# Fitting two helices to a patch of strands and loops

The site on this Helitron helicase from Phytophthora, possibly a single domain of the protein, posed a mixed chemical problem. Its strands displayed leucines, an isoleucine and a phenylalanine close to arginines, lysines and aspartates, so a binder had to cover greasy surface while accommodating charge.

Target sequence: MILTNIVYGTDLREFITGNDVSDPTVREIIRIKARLLWTSQDTIYDLHFLRLYFGEHQAPESLQQQQQEFMQAQRENPFETNQFLITVSLLNVDPNNPDLPRPGSVVSIAPMKLRLYRNCPQVDAKLHGLTTVQDAS

Starting design, a 66-residue minibinder: MSEKERLKRKLRRAIRRLEREVERLERNVVRTYKAGEKKLAKRFMEMLDYAEHFIDIFKTFLKDLQ

Predicted complex (target, then binder):
Amino acid sequence: MILTNIVYGTDLREFITGNDVSDPTVREIIRIKARLLWTSQDTIYDLHFLRLYFGEHQAPESLQQQQQEFMQAQRENPFETNQFLITVSLLNVDPNNPDLPRPGSVVSIAPMKLRLYRNCPQVDAKLHGLTTVQDAS
Amino acid sequence: MSEKERLKRKLRRAIRRLEREVERLERNVVRTYKAGEKKLAKRFMEMLDYAEHFIDIFKTFLKDLQ
Repeated sequence: MILTNIVYGTDLREFITGNDVSDPTVREIIRIKARLLWTSQDTIYDLHFLRLYFGEHQAPESLQQQQQEFMQAQRENPFETNQFLITVSLLNVDPNNPDLPRPGSVVSIAPMKLRLYRNCPQVDAKLHGLTTVQDAS
Repeated sequence: MSEKERLKRKLRRAIRRLEREVERLERNVVRTYKAGEKKLAKRFMEMLDYAEHFIDIFKTFLKDLQ
């Protein structure tokens, strides 16, 4: 029997710190549950990435307020990370792809790679590793 | 050439370019540190960390495509 462990977005930093995430068996059994806040495009040396930014999975009553708080913190200090913000990178995915989760939805994330960058969780993933488990309201 | 092979080529090229940038940044860290320019040295170290972060991301996707 194969069991999948849910790691909530607010717990992901501690999970990465407390486990050997370079061990593929650790990555294979977890799913990260978090709420998508917004998506941006990034092009680096002709490589096209989508960056998906996630917050707490249990809904704040105001998604807009959470988005604005993260955006404001980033403007004030573009290199400072937010402890509740998770970044997921997708390579070569069309931002209009209908299979992309929508902002506001709760997503289950199957990670390819887990790391910390400036104390913020960073996750590499494939599009098919993202599953909407609660639609945006 | 397939889209997969084109993407692998782009990833390898990007990694090589970033590795050259890392070498440049490492030299700048040493230079500014020896000159006593601590804030500038810290800035170069942050840029180095950023470049190494993306090298790791690109290598992860490259491994997945192989």

All structures and changes in binding described here were computed, not measured. At each step, a script swapped the binder residues named in the heading, and the result was compared with the incumbent, the best design so far.

## Step 1: lysine 10 to tyrosine, phenylalanine 54 to valine, isoleucine 57 to lysine, aspartate 64 to glutamate

These swaps were predicted to weaken binding sharply, and no reliable pose emerged. On the binder's second helix, Phe54 had covered target Ile44 and Ile57 had met target Phe49. Shrinking one and charging the other plausibly spoiled that hydrophobic fit.

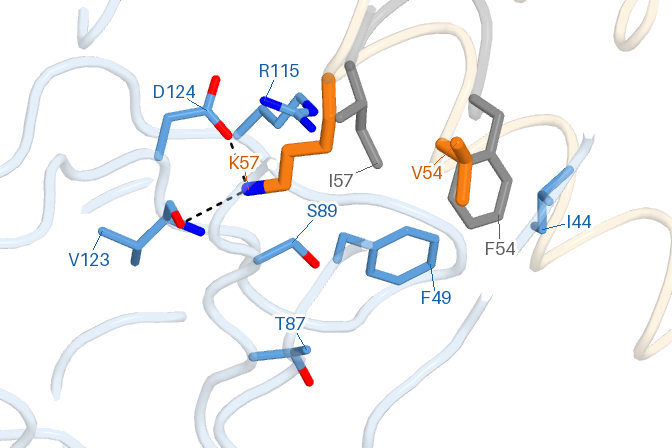
Isoleucine 57 to lysine and phenylalanine 54 to valine near target Ile44 and Phe49, with old side chains gray, new ones orange and target residues blue. These views use one predicted model apiece and draw its polar contacts as dashes; some don't hold up in repeat predictions, and the text doesn't count them.

## Step 2: aspartate 49 to serine, phenylalanine 54 to tyrosine, phenylalanine 61 to lysine

The calculation strongly disfavored this set. Binder Phe61 had nestled among target Phe49, Leu90, Leu91, Met112 and Asp124. Lysine kept only Leu91 and hydrogen-bonded to the target's Ser89 backbone. That bond, and another from binder Tyr54 to target Arg51, apparently could not repay the lost packing.

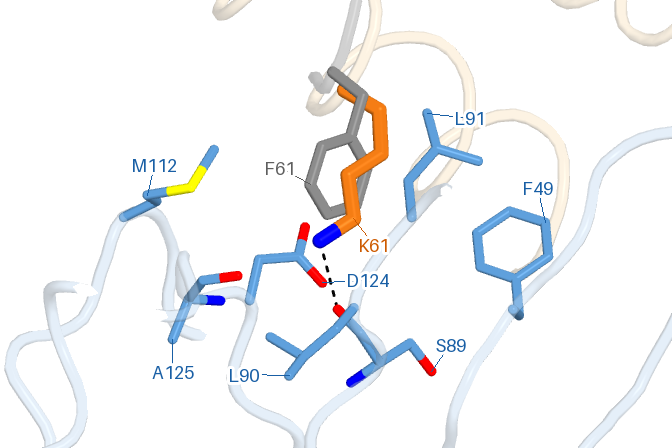
Phenylalanine 61 to lysine amid target Phe49, Ser89, Leu91 and Met112.

## Step 3: phenylalanine 61 to methionine, aspartate 64 to tryptophan

This pair was expected to reduce affinity greatly. Though hydrophobic, methionine reached only target Ser89 and Leu91. Tryptophan lay against target Met112, Asp124 and Ala125 but forfeited the aspartate's salt bridge to target Lys126.

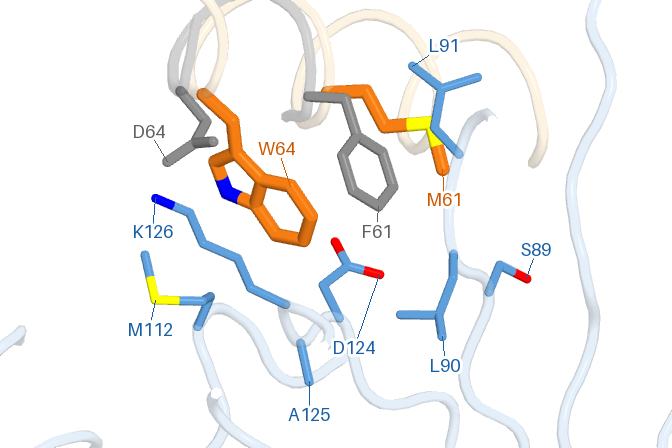
Phenylalanine 61 to methionine and aspartate 64 to tryptophan near target Leu91, Met112 and Lys126.

## Step 4: leucine 7 to glutamate, arginine 43 to glutamine

Binding was predicted to weaken. Position 7, on the binder's first helix, still touched target Leu91, but now with a charged side chain, probably a poorer partner. Binder position 43 made no lasting contact either way.

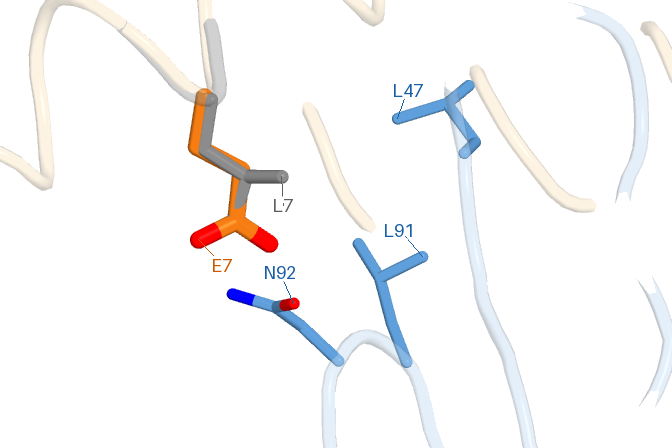
Leucine 7 to glutamate beside target Leu91.

## Step 5: leucine 7 to arginine, glutamate 46 to threonine

The swaps were predicted to destabilize the complex. Arginine left target Leu91 for Asn92, while threonine traded a backbone hydrogen bond with target Arg118 for contact with Phe79. Neither charge seemed to suit binder position 7, although each came with another swap.

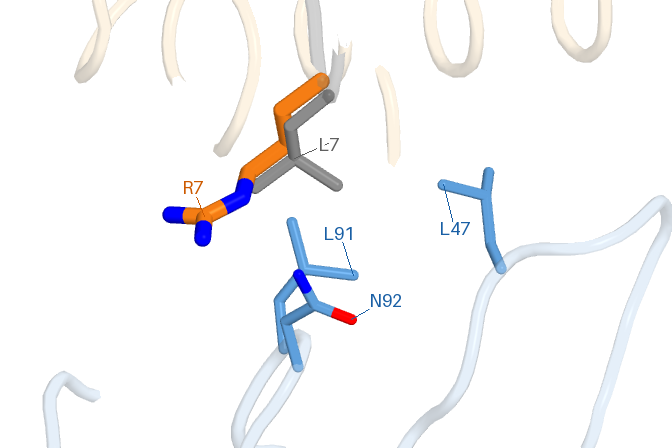
Leucine 7 to arginine near target Leu91 and Asn92.

## Step 6: arginine 17 to aspartate, tyrosine 50 to methionine, phenylalanine 61 to glutamate

Expected affinity fell steeply, and the binder could not be placed with confidence. A carboxylate at binder position 61 would face hydrophobic residues and the like-charged target Asp124, making it the likeliest cause.

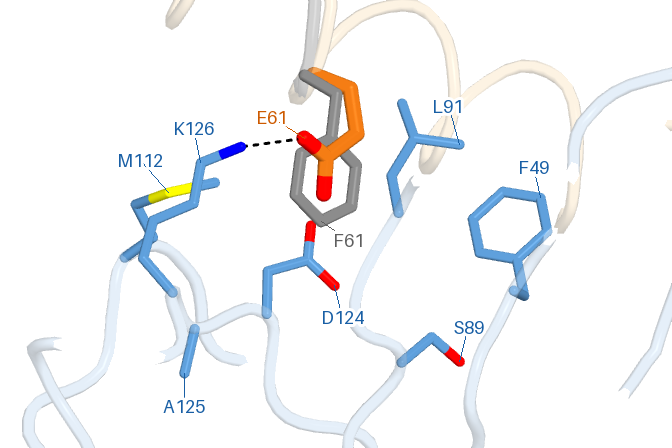
Phenylalanine 61 to glutamate near target Phe49, Leu91 and Asp124.

## Step 7: leucine 11 to tyrosine, arginine 17 to alanine

The calculation disfavored these first-helix swaps. Tyrosine retained target Leu47 and Leu91, and alanine retained target Tyr45. However, binder Leu7 lost target Leu91 and binder Phe61 lost target Phe49, suggesting that the bulkier ring displaced its neighbors.

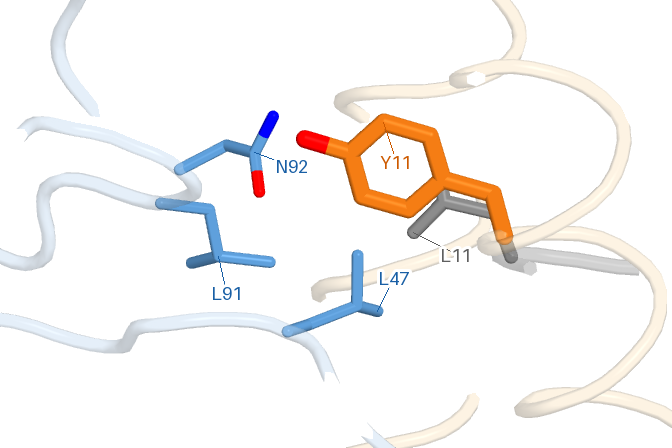
Leucine 11 to tyrosine against target Leu47 and Leu91.

## Step 8: glutamate 46 to tyrosine, phenylalanine 58 to tryptophan

These larger side chains were predicted to weaken binding. Tyrosine rested on target Phe79 and Arg118, and tryptophan added target Leu91 to its partners Ile44, Leu47 and Phe49. Yet binder Phe61 again lost target Phe49, perhaps through crowding.

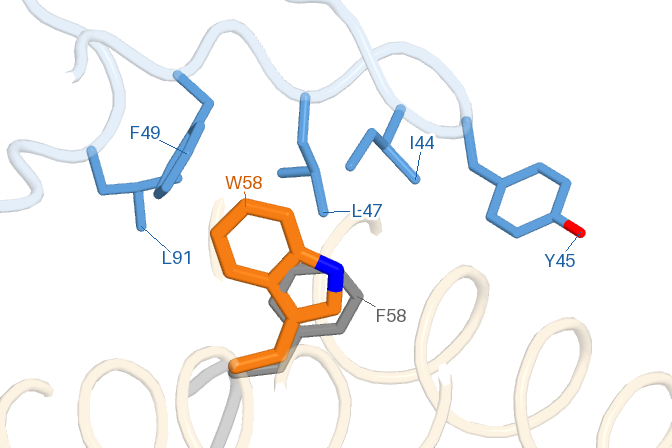
Phenylalanine 58 to tryptophan among target Ile44, Leu47, Phe49 and Leu91.

## Step 9: glutamate 46 to glutamine, histidine 53 to isoleucine, phenylalanine 58 to asparagine

Marked destabilization of the complex was predicted. Glutamine lost the hydrogen bond to target Arg118, isoleucine lost target Gln122, and asparagine merely grazed target Leu47 and Phe49. Nothing evidently compensated for the missing ring.

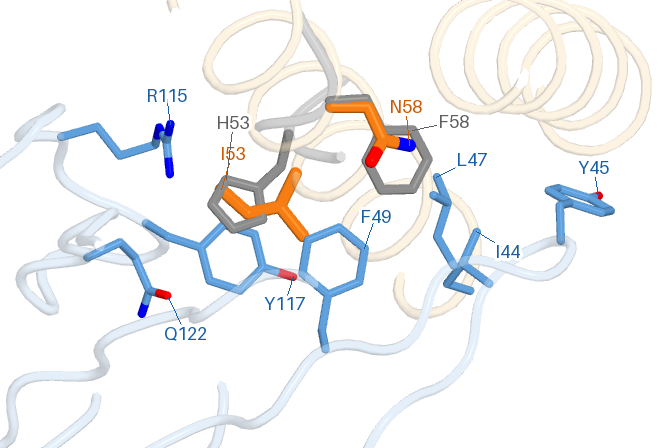
Histidine 53 to isoleucine and phenylalanine 58 to asparagine near target Leu47, Phe49, Tyr117 and Gln122.

## Step 10: leucine 11 to isoleucine, aspartate 56 to glutamate, phenylalanines 58 and 61 to methionine

The set was expected to reduce affinity substantially. Binder positions 11 and 58 kept their partners, but Met61 missed target Leu90, Met112 and Asp124. Glutamate lost the aspartate's salt bridges to target Lys113 and Arg115, suggesting that length mattered as well as charge.

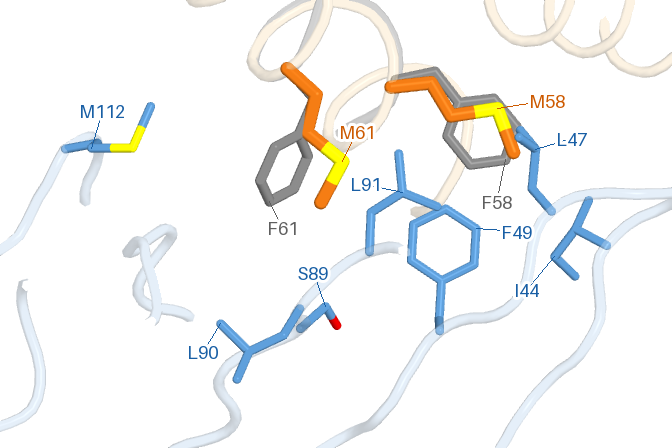
Phenylalanines 58 and 61 to methionine near target Leu47, Phe49, Leu91 and Met112.

## Step 11: alanine 14 to lysine, leucine 18 to phenylalanine, histidine 53 to asparagine, isoleucine 57 to leucine

Predicted binding weakened drastically. Binder Ala14 and Leu18 had both rested on target Tyr45, where larger side chains may not have fitted. Without a trustworthy pose, the cause stayed unresolved.

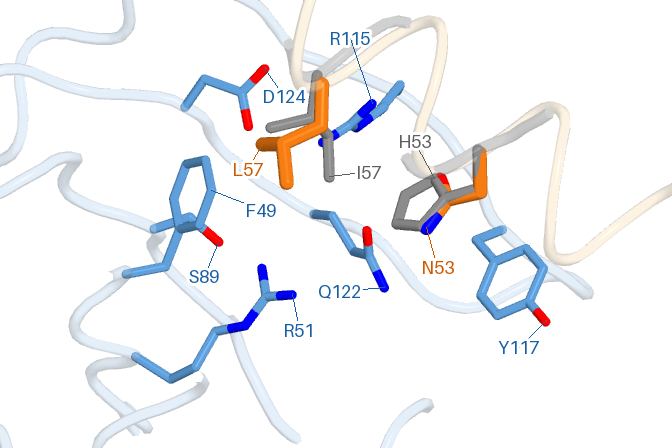
Isoleucine 57 to leucine and histidine 53 to asparagine near target Phe49, Arg115 and Tyr117.

## Step 12: leucine 7 to valine, lysine 10 to histidine, threonine 60 to glutamine

This trio was heavily disfavored by the calculation, which found no dependable pose. Binder Thr60 had fitted against target Lys113 and Asp124 while hydrogen-bonding to Arg115, an arrangement the longer glutamine might have disrupted.

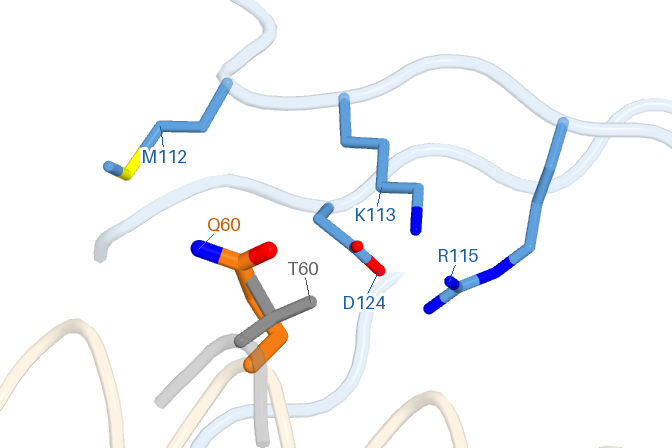
Threonine 60 to glutamine near target Lys113, Arg115 and Asp124.

## Step 13: glutamate 46 to aspartate, methionine 47 to tyrosine, isoleucine 57 to valine

These swaps were predicted to strengthen binding, and all entered the new incumbent. Aspartate formed a salt bridge with target Arg118, replacing a backbone hydrogen bond. Both it and the tyrosine met Phe79 in a target loop, while valine preserved contact with target Phe49. The charge pair plausibly helped, but was not tested alone.

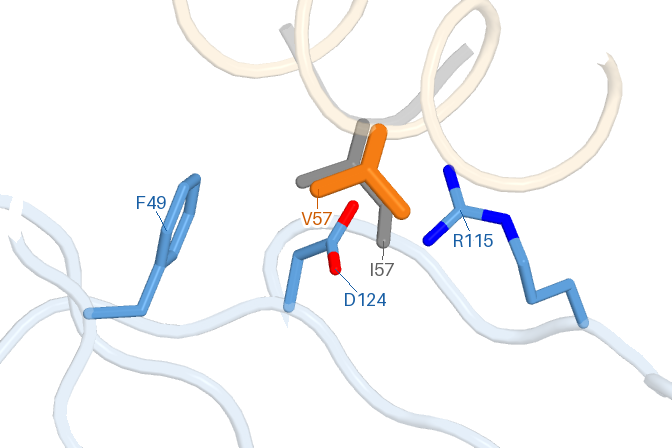
Isoleucine 57 to valine beside target Phe49.

## Step 14: aspartate 46 to asparagine, aspartate 49 to serine, aspartate 56 to asparagine

Removing these charges was predicted to destabilize the complex severely. Binder Asn46 kept only a hydrogen bond to target Arg118, and binder Asn56 hardly reached target Arg115. The loss of both salt bridges suggested that these arginines preferred acidic partners.

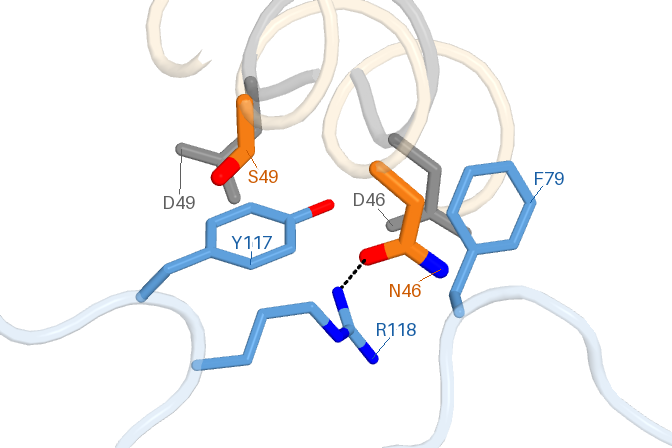
Aspartate 46 to asparagine and aspartate 49 to serine near target Phe79, Tyr117 and Arg118.

## Step 15: glutamate 3 to serine, phenylalanine 61 to methionine

The pair was expected to reduce affinity. Serine dropped a hydrogen bond to target Asn92, and methionine retained only target Leu91. Once more, a flexible chain seemed a poor substitute for the ring.

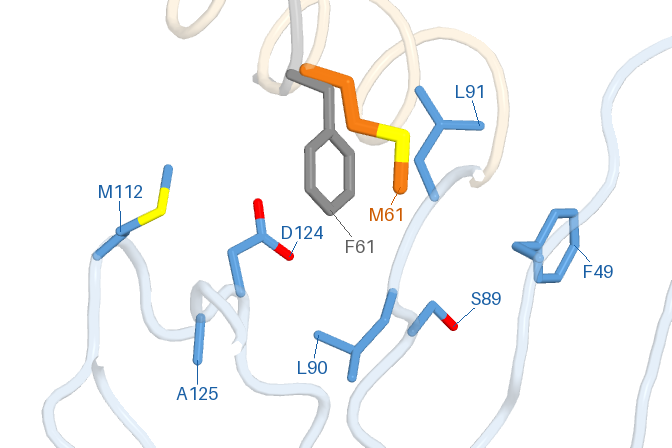
Phenylalanine 61 to methionine amid target Phe49, Leu90, Leu91 and Met112.

## Step 16: phenylalanine 58 to valine, phenylalanine 61 to asparagine, aspartate 64 to leucine

A large loss of binding was predicted. Valine held only target Leu47, asparagine held only target Leu91, and leucine could not form the salt bridge to target Lys126. Much of the hydrophobic patch was probably left uncovered.

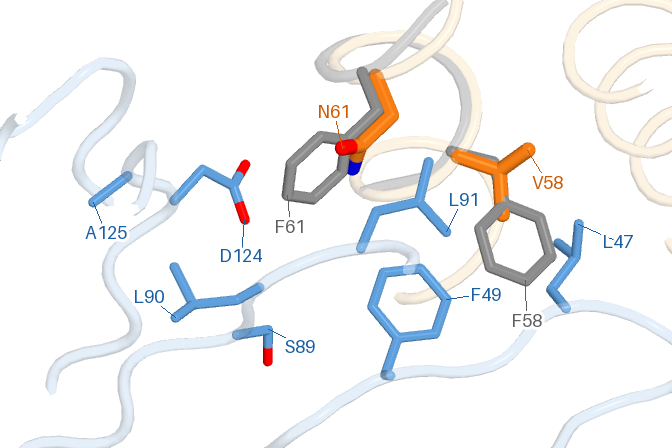
Phenylalanine 61 to asparagine and phenylalanine 58 to valine near target Leu47, Phe49 and Leu91.

## Step 17: arginine 17 to asparagine, glutamate 21 to aspartate, phenylalanine 44 to tyrosine, tyrosine 47 to methionine

The calculation favored this set, which became the incumbent. Binder Asp21 hydrogen-bonded to target Tyr45, which glutamate had only brushed, and binder Asn17 stayed against that ring. The restored Met47 still met target Phe79, while binder Tyr44 made no stable contact. The new bond may have helped, as may fresh packing of binder Leu18 on target Ile44.

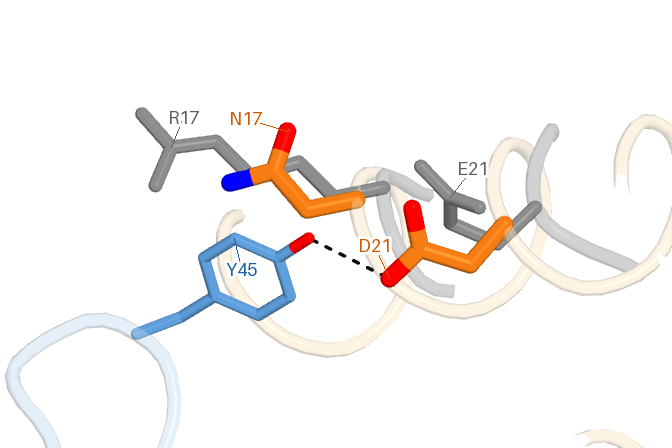
Arginine 17 to asparagine and glutamate 21 to aspartate beside target Tyr45.

## Step 18: phenylalanine 54 to tryptophan, phenylalanine 58 to threonine

Together these swaps were expected to enhance affinity, and both were kept. Tryptophan spread a larger ring over the same target residues, Ile44, Phe49 and Arg51, while threonine touched only target Leu47. Binder Val57 regained target Phe49, and binder Thr60 gained a hydrogen bond to target Asp124. Earlier designs with a smaller residue 58 had fared badly, so tryptophan, one helical turn away, may have filled the vacated space.

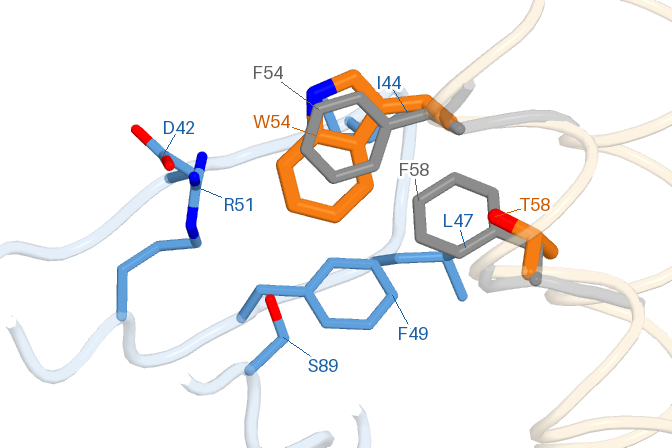
Phenylalanine 54 to tryptophan and phenylalanine 58 to threonine near target Ile44, Leu47, Phe49 and Arg51.

## What the target asked of a binder

The best design combined steps 13, 17 and 18. It had a confidently modelled interface and was predicted to bind far more strongly than the starting design.

Final design: MSEKERLKRKLRRAIRNLERDVERLERNVVRTYKAGEKKLAKRYMDMLDYAEHWIDVTKTFLKDLQ

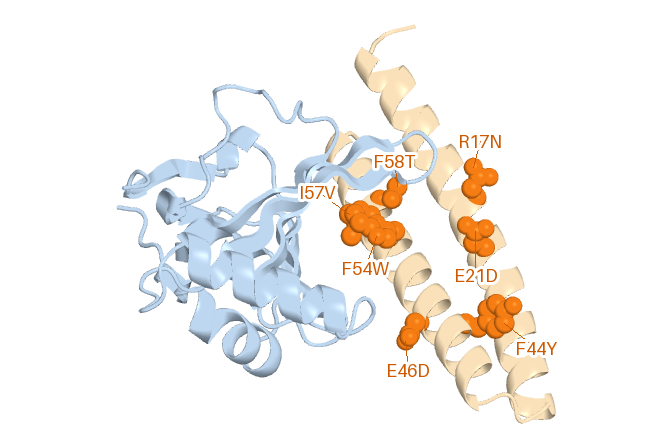
The final complex, with the target pale blue, the binder pale orange and side chains differing from the start as orange spheres.

The predictions favored a hydrophobic center on the binder: Phe61 against target Phe49, Leu90, Leu91 and Met112, a large ring at 54 paired with a small residue at 58, Val57 over target Phe49, and leucines at 7 and 11 against target Leu91.

Around it they favored short polar side chains. Binder aspartates 46, 56 and 64 paired with target Arg118, Lys113 and Arg115, and Lys126, respectively. Binder Thr60 bonded to target Arg115 and Asp124, Asp21 bonded to target Tyr45, and His53 rested on target Tyr117 and Gln122.

Designs were disfavored when they replaced binder Phe61, charged position 7 or 57, added bulk at 11 or 58, or neutralized the salt-bridging aspartates. Because swaps always came in groups, these preferences remained inferences about individual positions.